The target was the molybdopterin synthase sulfur carrier subunit from Pseudomonadota.

Target sequence: MFDSPVVSVHIPQALRSFAGGQHEIMASGDTVGEVLEAVGHEYPAIRSHLMSAEGDLQAGVAVFLGPRSIREMQGLATPIELAETLSIVPIGAV

Starting minibinder: GLRMLQAVLDPFGEGRVHVALIFEREGKAGKEEYLIMAESYEEAVEKVREKFAEFIEEEEDEEDREELERNRDEVVRMVEEELERRRQ

In silico complex, binder last:
């Protein structure tokens, strides 16, 4: 029996108030998109900052799997491997 | 050449810090995004210098190198100022 990988999600300073002040939280999923949806389910205000209503990543956010931008990978469909770190970074701040 | 658009410093608990570097490259569509993950602010400075050394080594135009050197110094300053603020 295989469970979805668990990943540490680093919450940027700008969004921590929406996650109870936490610097990082644990979430599971087979892809980056699934992990971000799990985070958003638990912290709905974070979801609105990360994702559009259509389920696309907001333009003002970069997401990294380890040190690598998912933009250079498969985007939200990027597969998660065990013991990885997902980092959310607001960019192009408005 | 490689042009820096933005640097984002994000402090984490236990002295950890991330530095995101966002660039564009002349003649290429899209942004190049790099994340430096460090266990201390001192390590972050070292890694920022290493990452920029790579960019500078590959850049052949002297003016573009000088701009990258200015970008490096700016990002290093951001990290050092945050370290100083947290000592207080």
């Amino acid at each position: 029996m295989f469970d979805s990988p668990v990943v540490s999600v680093h919450i940027p300073q700008a969004l921590r108030s929406f996650a109870g002040g936490q610097h990082e939280i644990m979430a599971s999923g087979d892809t980056v998109g699934e992990v971000l949806e799990a985070v958003g389910h638990e912290y709905p205000a974070i979801r609105s900052h990360l994702m559009s209503a259509e389920g696309d990543l907001q333009a003002g956010v970069a997401v990294f799997l380890g040190p690598r931008s998912i933009r250079e990978m498969q985007g939200l469909a990027t597969p998660i491997e065990l013991a990885e770190t997902l980092s959310i970074v607001p960019i192009g701040a408005v | 050449g490689l042009r820096m658009l933005q640097a984002v410093l994000d402090p984490f608990g236990e002295g950890r810090v991330h530095v995101a570097l966002i660039f564009e490259r002349e003649g290429k569509a899209g942004k190049e995004e790099y994340l430096i993950m460090a266990e201390s602010y001192e390590e972050a400075v070292e890694k920022v210098r290493e990452k920029f050394a790579e960019f500078i080594e590959e850049e052949e135009d002297e003016e573009d190198r000088e701009e990258l050197e200015r970008n490096r110094d700016e990002v290093v300053r951001m990290v050092e100022e945050e370290l100083e603020r947290r000592r207080q």

All structures and binding outcomes here were predicted by computer, and none was measured.

The first mutant carried P11D, in the binder's first strand, where the backbone of Pro11 hydrogen-bonded to target Arg16. Predicted affinity was higher, and this became the parent for further mutations. Asp11 made the same bond, so the contacts did not explain the gain, though a negative charge near that arginine may have helped.

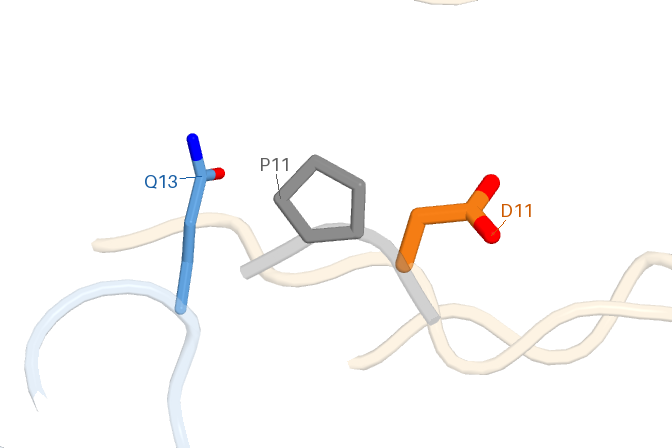
P11D, with the old side chain in gray, the new one in orange and target Gln13 in blue. Dashes in these pictures mark polar contacts in a single prediction; the text follows the consensus of the predictions, so the two can differ.

Q6R and F12Y came together on the same strand. Gln6 had rested on target Ile91 and bonded to the Gly92 backbone, while Phe12 lay against target His10 and His23. The pair was predicted to boost binding and was kept. Arg6 both touched Ile91 and bonded to its backbone; Tyr12 held both histidines and added a hydrogen bond from its own backbone to His23. Either mutation could have been responsible.

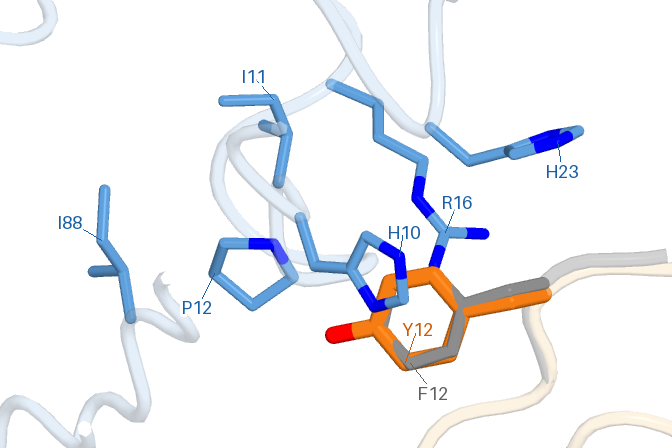
F12Y among target His10, Pro12, Arg16 and His23.

In the second strand, H18N replaced a histidine that leaned on target His10. Predicted affinity was essentially unchanged, and the parent stayed. Asn18 only grazed target His10 and Ser87, and binder Lys31 left target Val94, suggesting that neither original contact was critical.

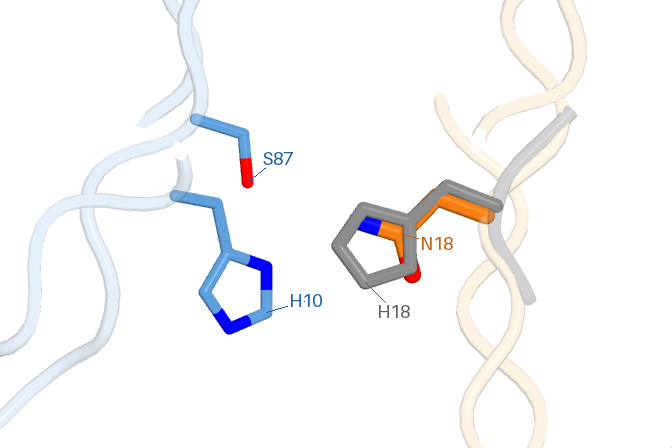
H18N beside target His10 and Ser87.

Y34G removed a third-strand ring that only brushed target Phe64. The mutant was predicted to bind about as well as the parent and was set aside. Gly34 made little contact itself, but binder Ala20 now met target Phe64, Glu33 settled against target Ser69, and Leu35 formed a backbone-to-backbone hydrogen bond with target Pro67. These additions brought no evident benefit.

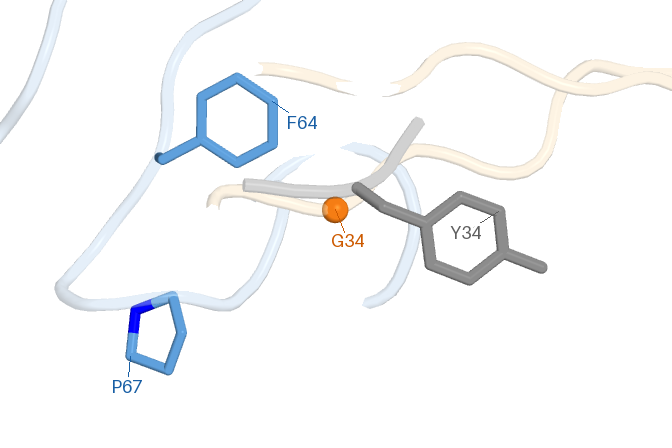
Y34G near target Phe64 and Pro67.

R6T exchanged the arginine that lay along target Ile91 and bonded to its backbone. Predicted affinity held level, and the parent was retained. Thr6 scarcely reached Ile91, so the arginine's contacts appeared dispensable.

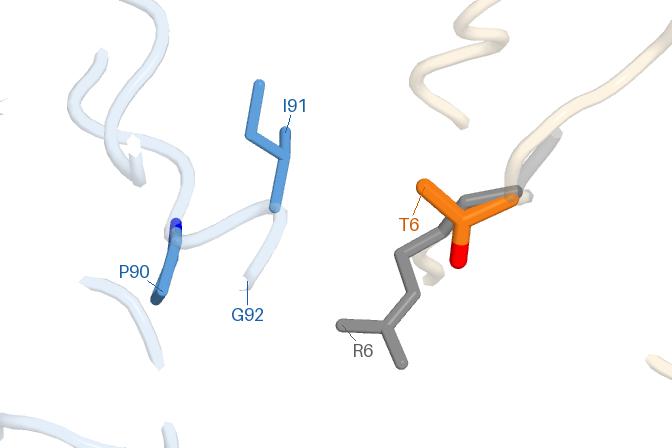
R6T alongside target Pro90, Ile91 and Gly92.

The next mutant combined H18N, I22V and Y34G. His18 had touched target His10, Ile22 in the second strand had met target Ile91, and Tyr34 had skimmed target Phe64. This was a better predicted binder and became the parent. Asn18 now hydrogen-bonded to His10, Val22 still reached Ile91, and the contacts gained with Y34G alone returned, although binder Met37 left target Pro67. Since H18N and Y34G had each been neutral, the gain presumably came from I22V, never tested alone, or from the combination.

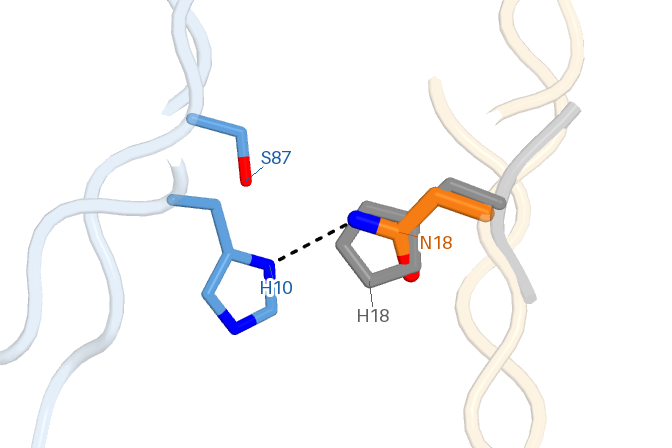
H18N in the triple mutant, with target His10 and Ser87.

R16H and E33V altered two charged binder residues. Arg16, in the second strand, formed a salt bridge with target Glu24; Glu33, in the third, paired with target Arg71, bonded to Ser69 and lay on Phe64. Predicted affinity was far lower, and the pair was discarded. His16 found no stable partner, and Val33 made only nonpolar contacts with target Phe64 and Ile91. Losing both salt bridges was a plausible cause, though binder Val8, Asn18 and Ala20 also lost contacts.

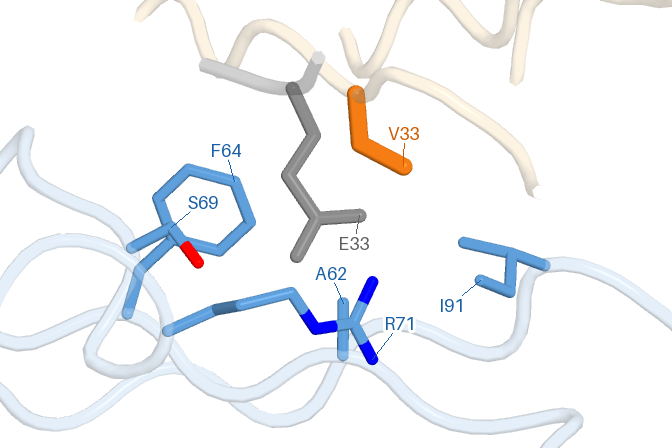
E33V with target Phe64, Ser69, Arg71 and Ile91.

D10T changed a first-strand aspartate that sat against target Pro12 and hydrogen-bonded to the Gln13 backbone. The mutant was predicted to bind much worse and was dropped. Thr10 only skirted target Pro12 and Arg16, and binder Asn18 lost its bond to target His10. Threonine probably could not replace the carboxylate as an acceptor for the target backbone.

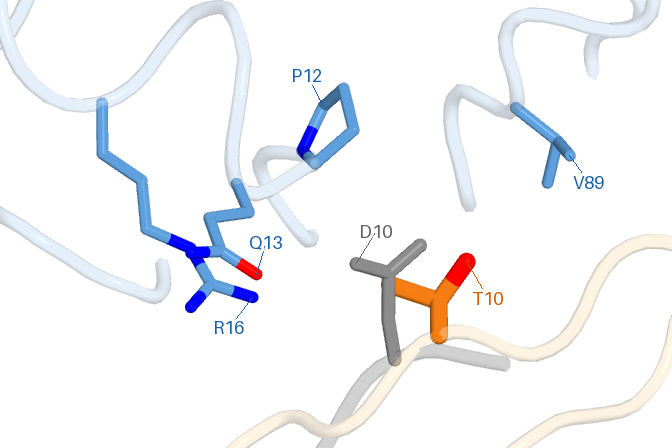
D10T near target Pro12, Gln13 and Arg16.

R16Y put an aromatic ring in place of the binder arginine paired with target Glu24. It was predicted to diminish binding sharply and was not kept. Tyr16 had no lasting contact, binder Asn18 lost its hydrogen bond, and Glu33 fitted less closely against target Ser69. This single mutation pointed to the Glu24 salt bridge as an anchor.

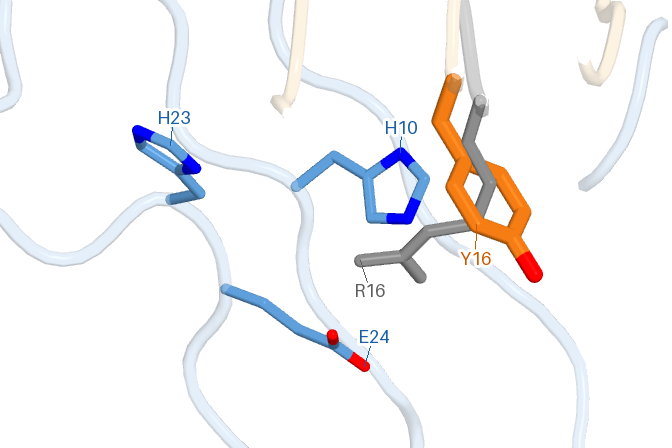
R16Y with target His10, His23 and Glu24.

L35V shortened the third-strand leucine that covered target Phe64 and Pro67 and shared a backbone bond with the latter. The result was a poorer predicted binder, so leucine stayed. Val35 touched both residues but lost the bond, perhaps because branching close to the main chain shifted the strand.

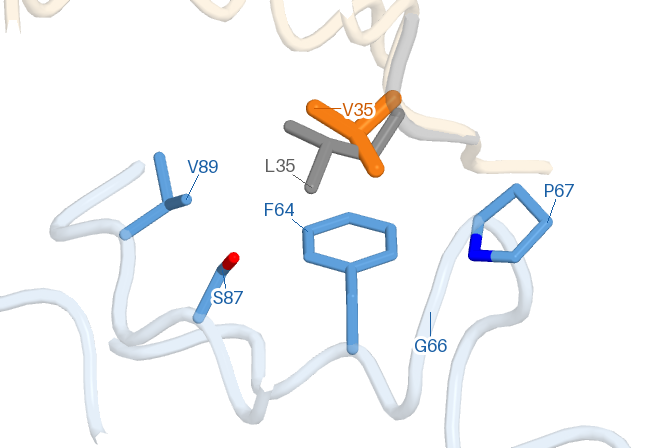
L35V against target Phe64, Gly66 and Pro67.

R6H, D10M and E33F arrived together. Arg6 had engaged target Ile91, Asp10 target Pro12 and Gln13, and Glu33 target Phe64, Ser69 and Arg71. Predicted affinity fell far below the parent's, and none was adopted. His6 preserved the Ile91 contacts, but Met10 moved to target Val89, and Phe33 lay against Phe64, Arg71 and Ile91 without polar bonds. Binder Val8, Ala20 and Leu35 lost contacts too. Removing both carboxylates probably hurt, consistent with D10T.

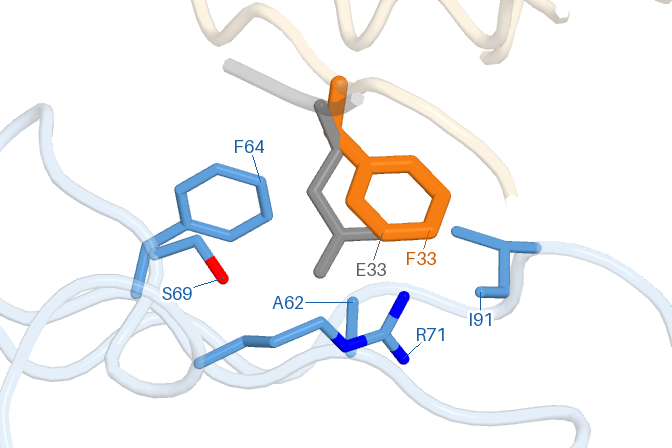
E33F among target Phe64, Ser69, Arg71 and Ile91.

A20W enlarged a second-strand alanine nestled against target Phe64 and Val89. This much poorer predicted binder was rejected. Trp20 reached both residues and Ile91, and hydrogen bonds appeared to target His23 and Ser87. However, binder Val8 and Val22 lost their hydrophobic partners and Leu35 its backbone bond, as though the indole had wedged its neighbors away from the target.

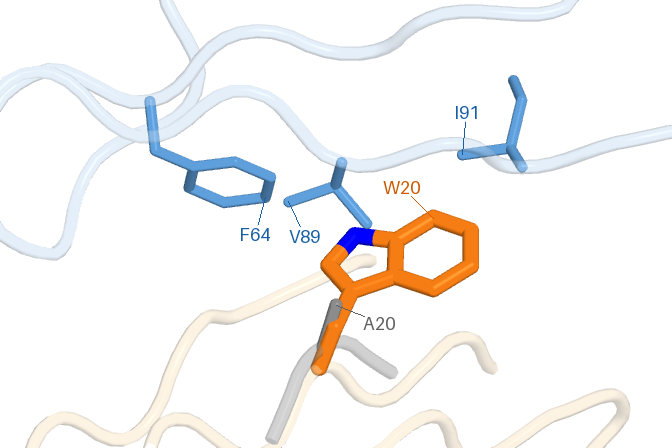
A20W facing target Phe64, Val89 and Ile91.

D11E and E33K changed the aspartate whose backbone bonded to target Arg16 and the glutamate that held target Ser69 and Arg71. Predicted affinity was lower, and the parent stood. Glu11 kept the backbone bond, while Lys33 lay across target Ala62, Phe64 and Ile91 with its positive charge near Arg71. Trading attraction for repulsion was the likelier cause, although it was not isolated.

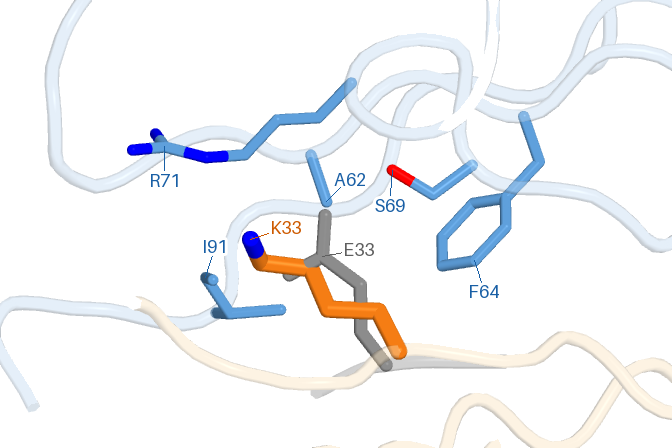
E33K near target Ala62, Phe64, Arg71 and Ile91.

Y12T, E33W and L35R spanned two strands. Tyr12 had contacted target His10, Arg16 and His23, Glu33 target Phe64, Ser69 and Arg71, and Leu35 target Phe64 and Pro67. The mutant was predicted to bind far worse and was abandoned. It could not be placed reliably on the target, so no particular contact could be blamed.

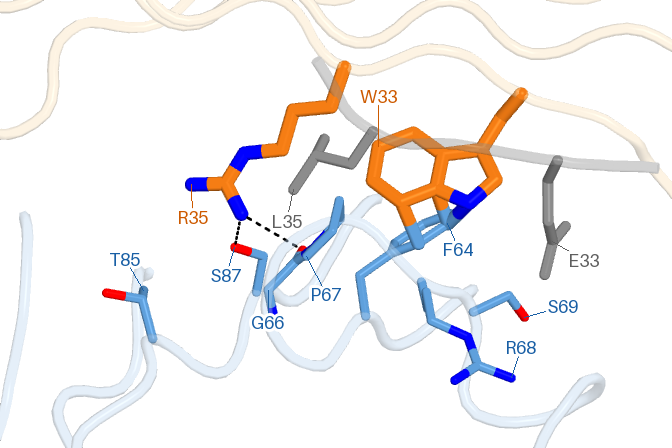
E33W and L35R with target Phe64, Pro67 and Ser69.

L5Y, E33I and G34M replaced a first-strand leucine touching target Val94, the glutamate bonded to target Ser69 and Arg71, and a glycine with little contact. Together they were predicted to diminish binding greatly and went no further. Tyr5 stayed on Val94, Ile33 met only target Phe64 and Ile91, and Met34 had no consistent partner. Binder Met37 regained target Pro67, but Val8, Asn18 and Ala20 lost contacts. The resemblance to the mutant containing E33V implicated the missing glutamate without proving it.

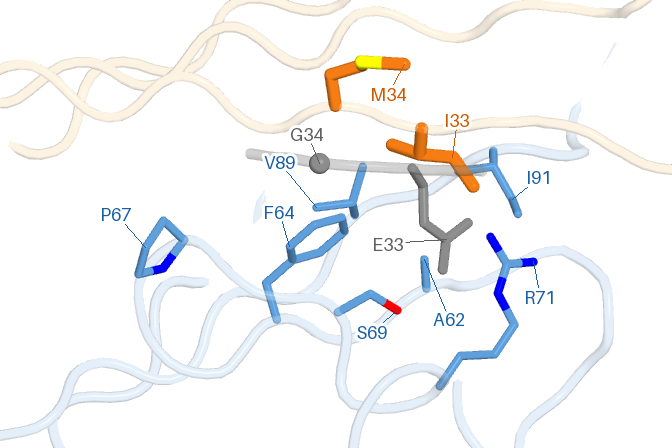
E33I and G34M beside target Phe64, Ser69, Arg71 and Ile91.

R6L, V8R and L35I changed the binder residues lying on target Ile91, on Val89, and on Phe64 and Pro67, respectively. Predicted affinity was much lower, leaving the parent in place. Leu6 and Ile35 kept their nonpolar contacts but lost their hydrogen bonds, Arg8 turned from Val89 to target Pro90 and bonded to its backbone, and binder Ala20 left Phe64. Given that R6T had been tolerated, the charge at position 8 and the branching at 35 were the stronger suspects.

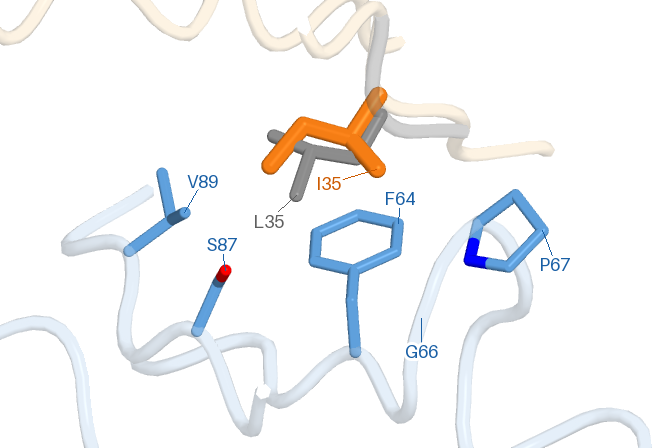
L35I with target Phe64, Pro67 and Val89.

Y12S removed the ring that rested among target His10, Arg16 and His23. The mutant was a far poorer predicted binder and was not retained. Ser12 hardly reached those residues, and binder Asn18, Glu33 and Met37 lost contacts. A renewed salt bridge between binder Asp10 and target Arg16 did not compensate, suggesting that this site needed the ring's bulk.

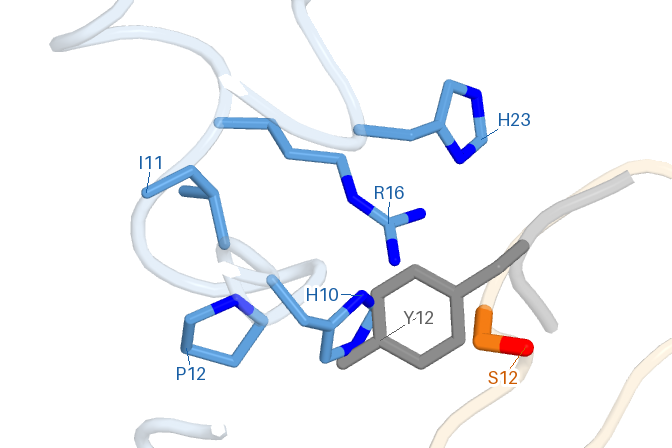
Y12S among target His10, Arg16 and His23.

The best design carried Q6R, P11D, F12Y, H18N, I22V and Y34G. It was predicted to bind far better than the starting minibinder, with a confidently modelled interface.

Final sequence: GLRMLRAVLDDYGEGRVNVALVFEREGKAGKEEGLIMAESYEEAVEKVREKFAEFIEEEEDEEDREELERNRDEVVRMVEEELERRRQ

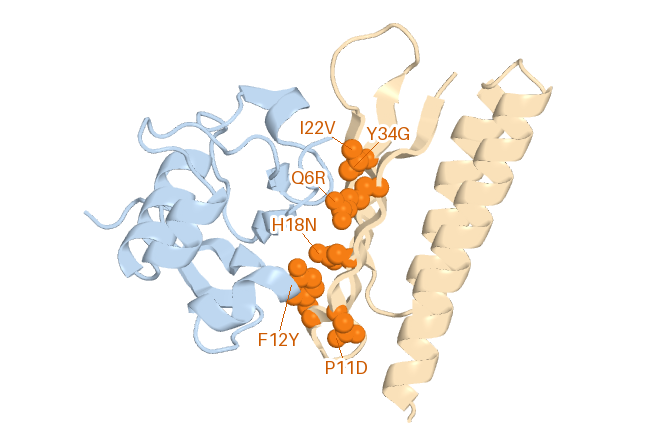
The final complex, with the target in pale blue, the binder in pale orange and the side chains that differ from the start as orange spheres.

The predictions favored a binder whose three strands laid modest hydrophobic side chains (Val8, Ala20, Val22 and Leu35) over target Phe64, Pro67, Val89 and Ile91. Around that patch, single mutations supported an aspartate at binder position 10 for the target Gln13 backbone, an aromatic ring at 12 for target His10 and His23, and an arginine at 16 for target Glu24. Glutamate at 33, facing target Ser69 and Arg71, also seemed preferred: every mutant lacking it had lower predicted affinity, though all carried other mutations. Aspartate was favored over proline at 11, while positions 6, 18 and 34 tolerated smaller residues. The predictions argued against great bulk at 20, a small residue at 12, β-branching at 35, probably charge at 8, and giving up the charged anchors for more hydrophobic contact.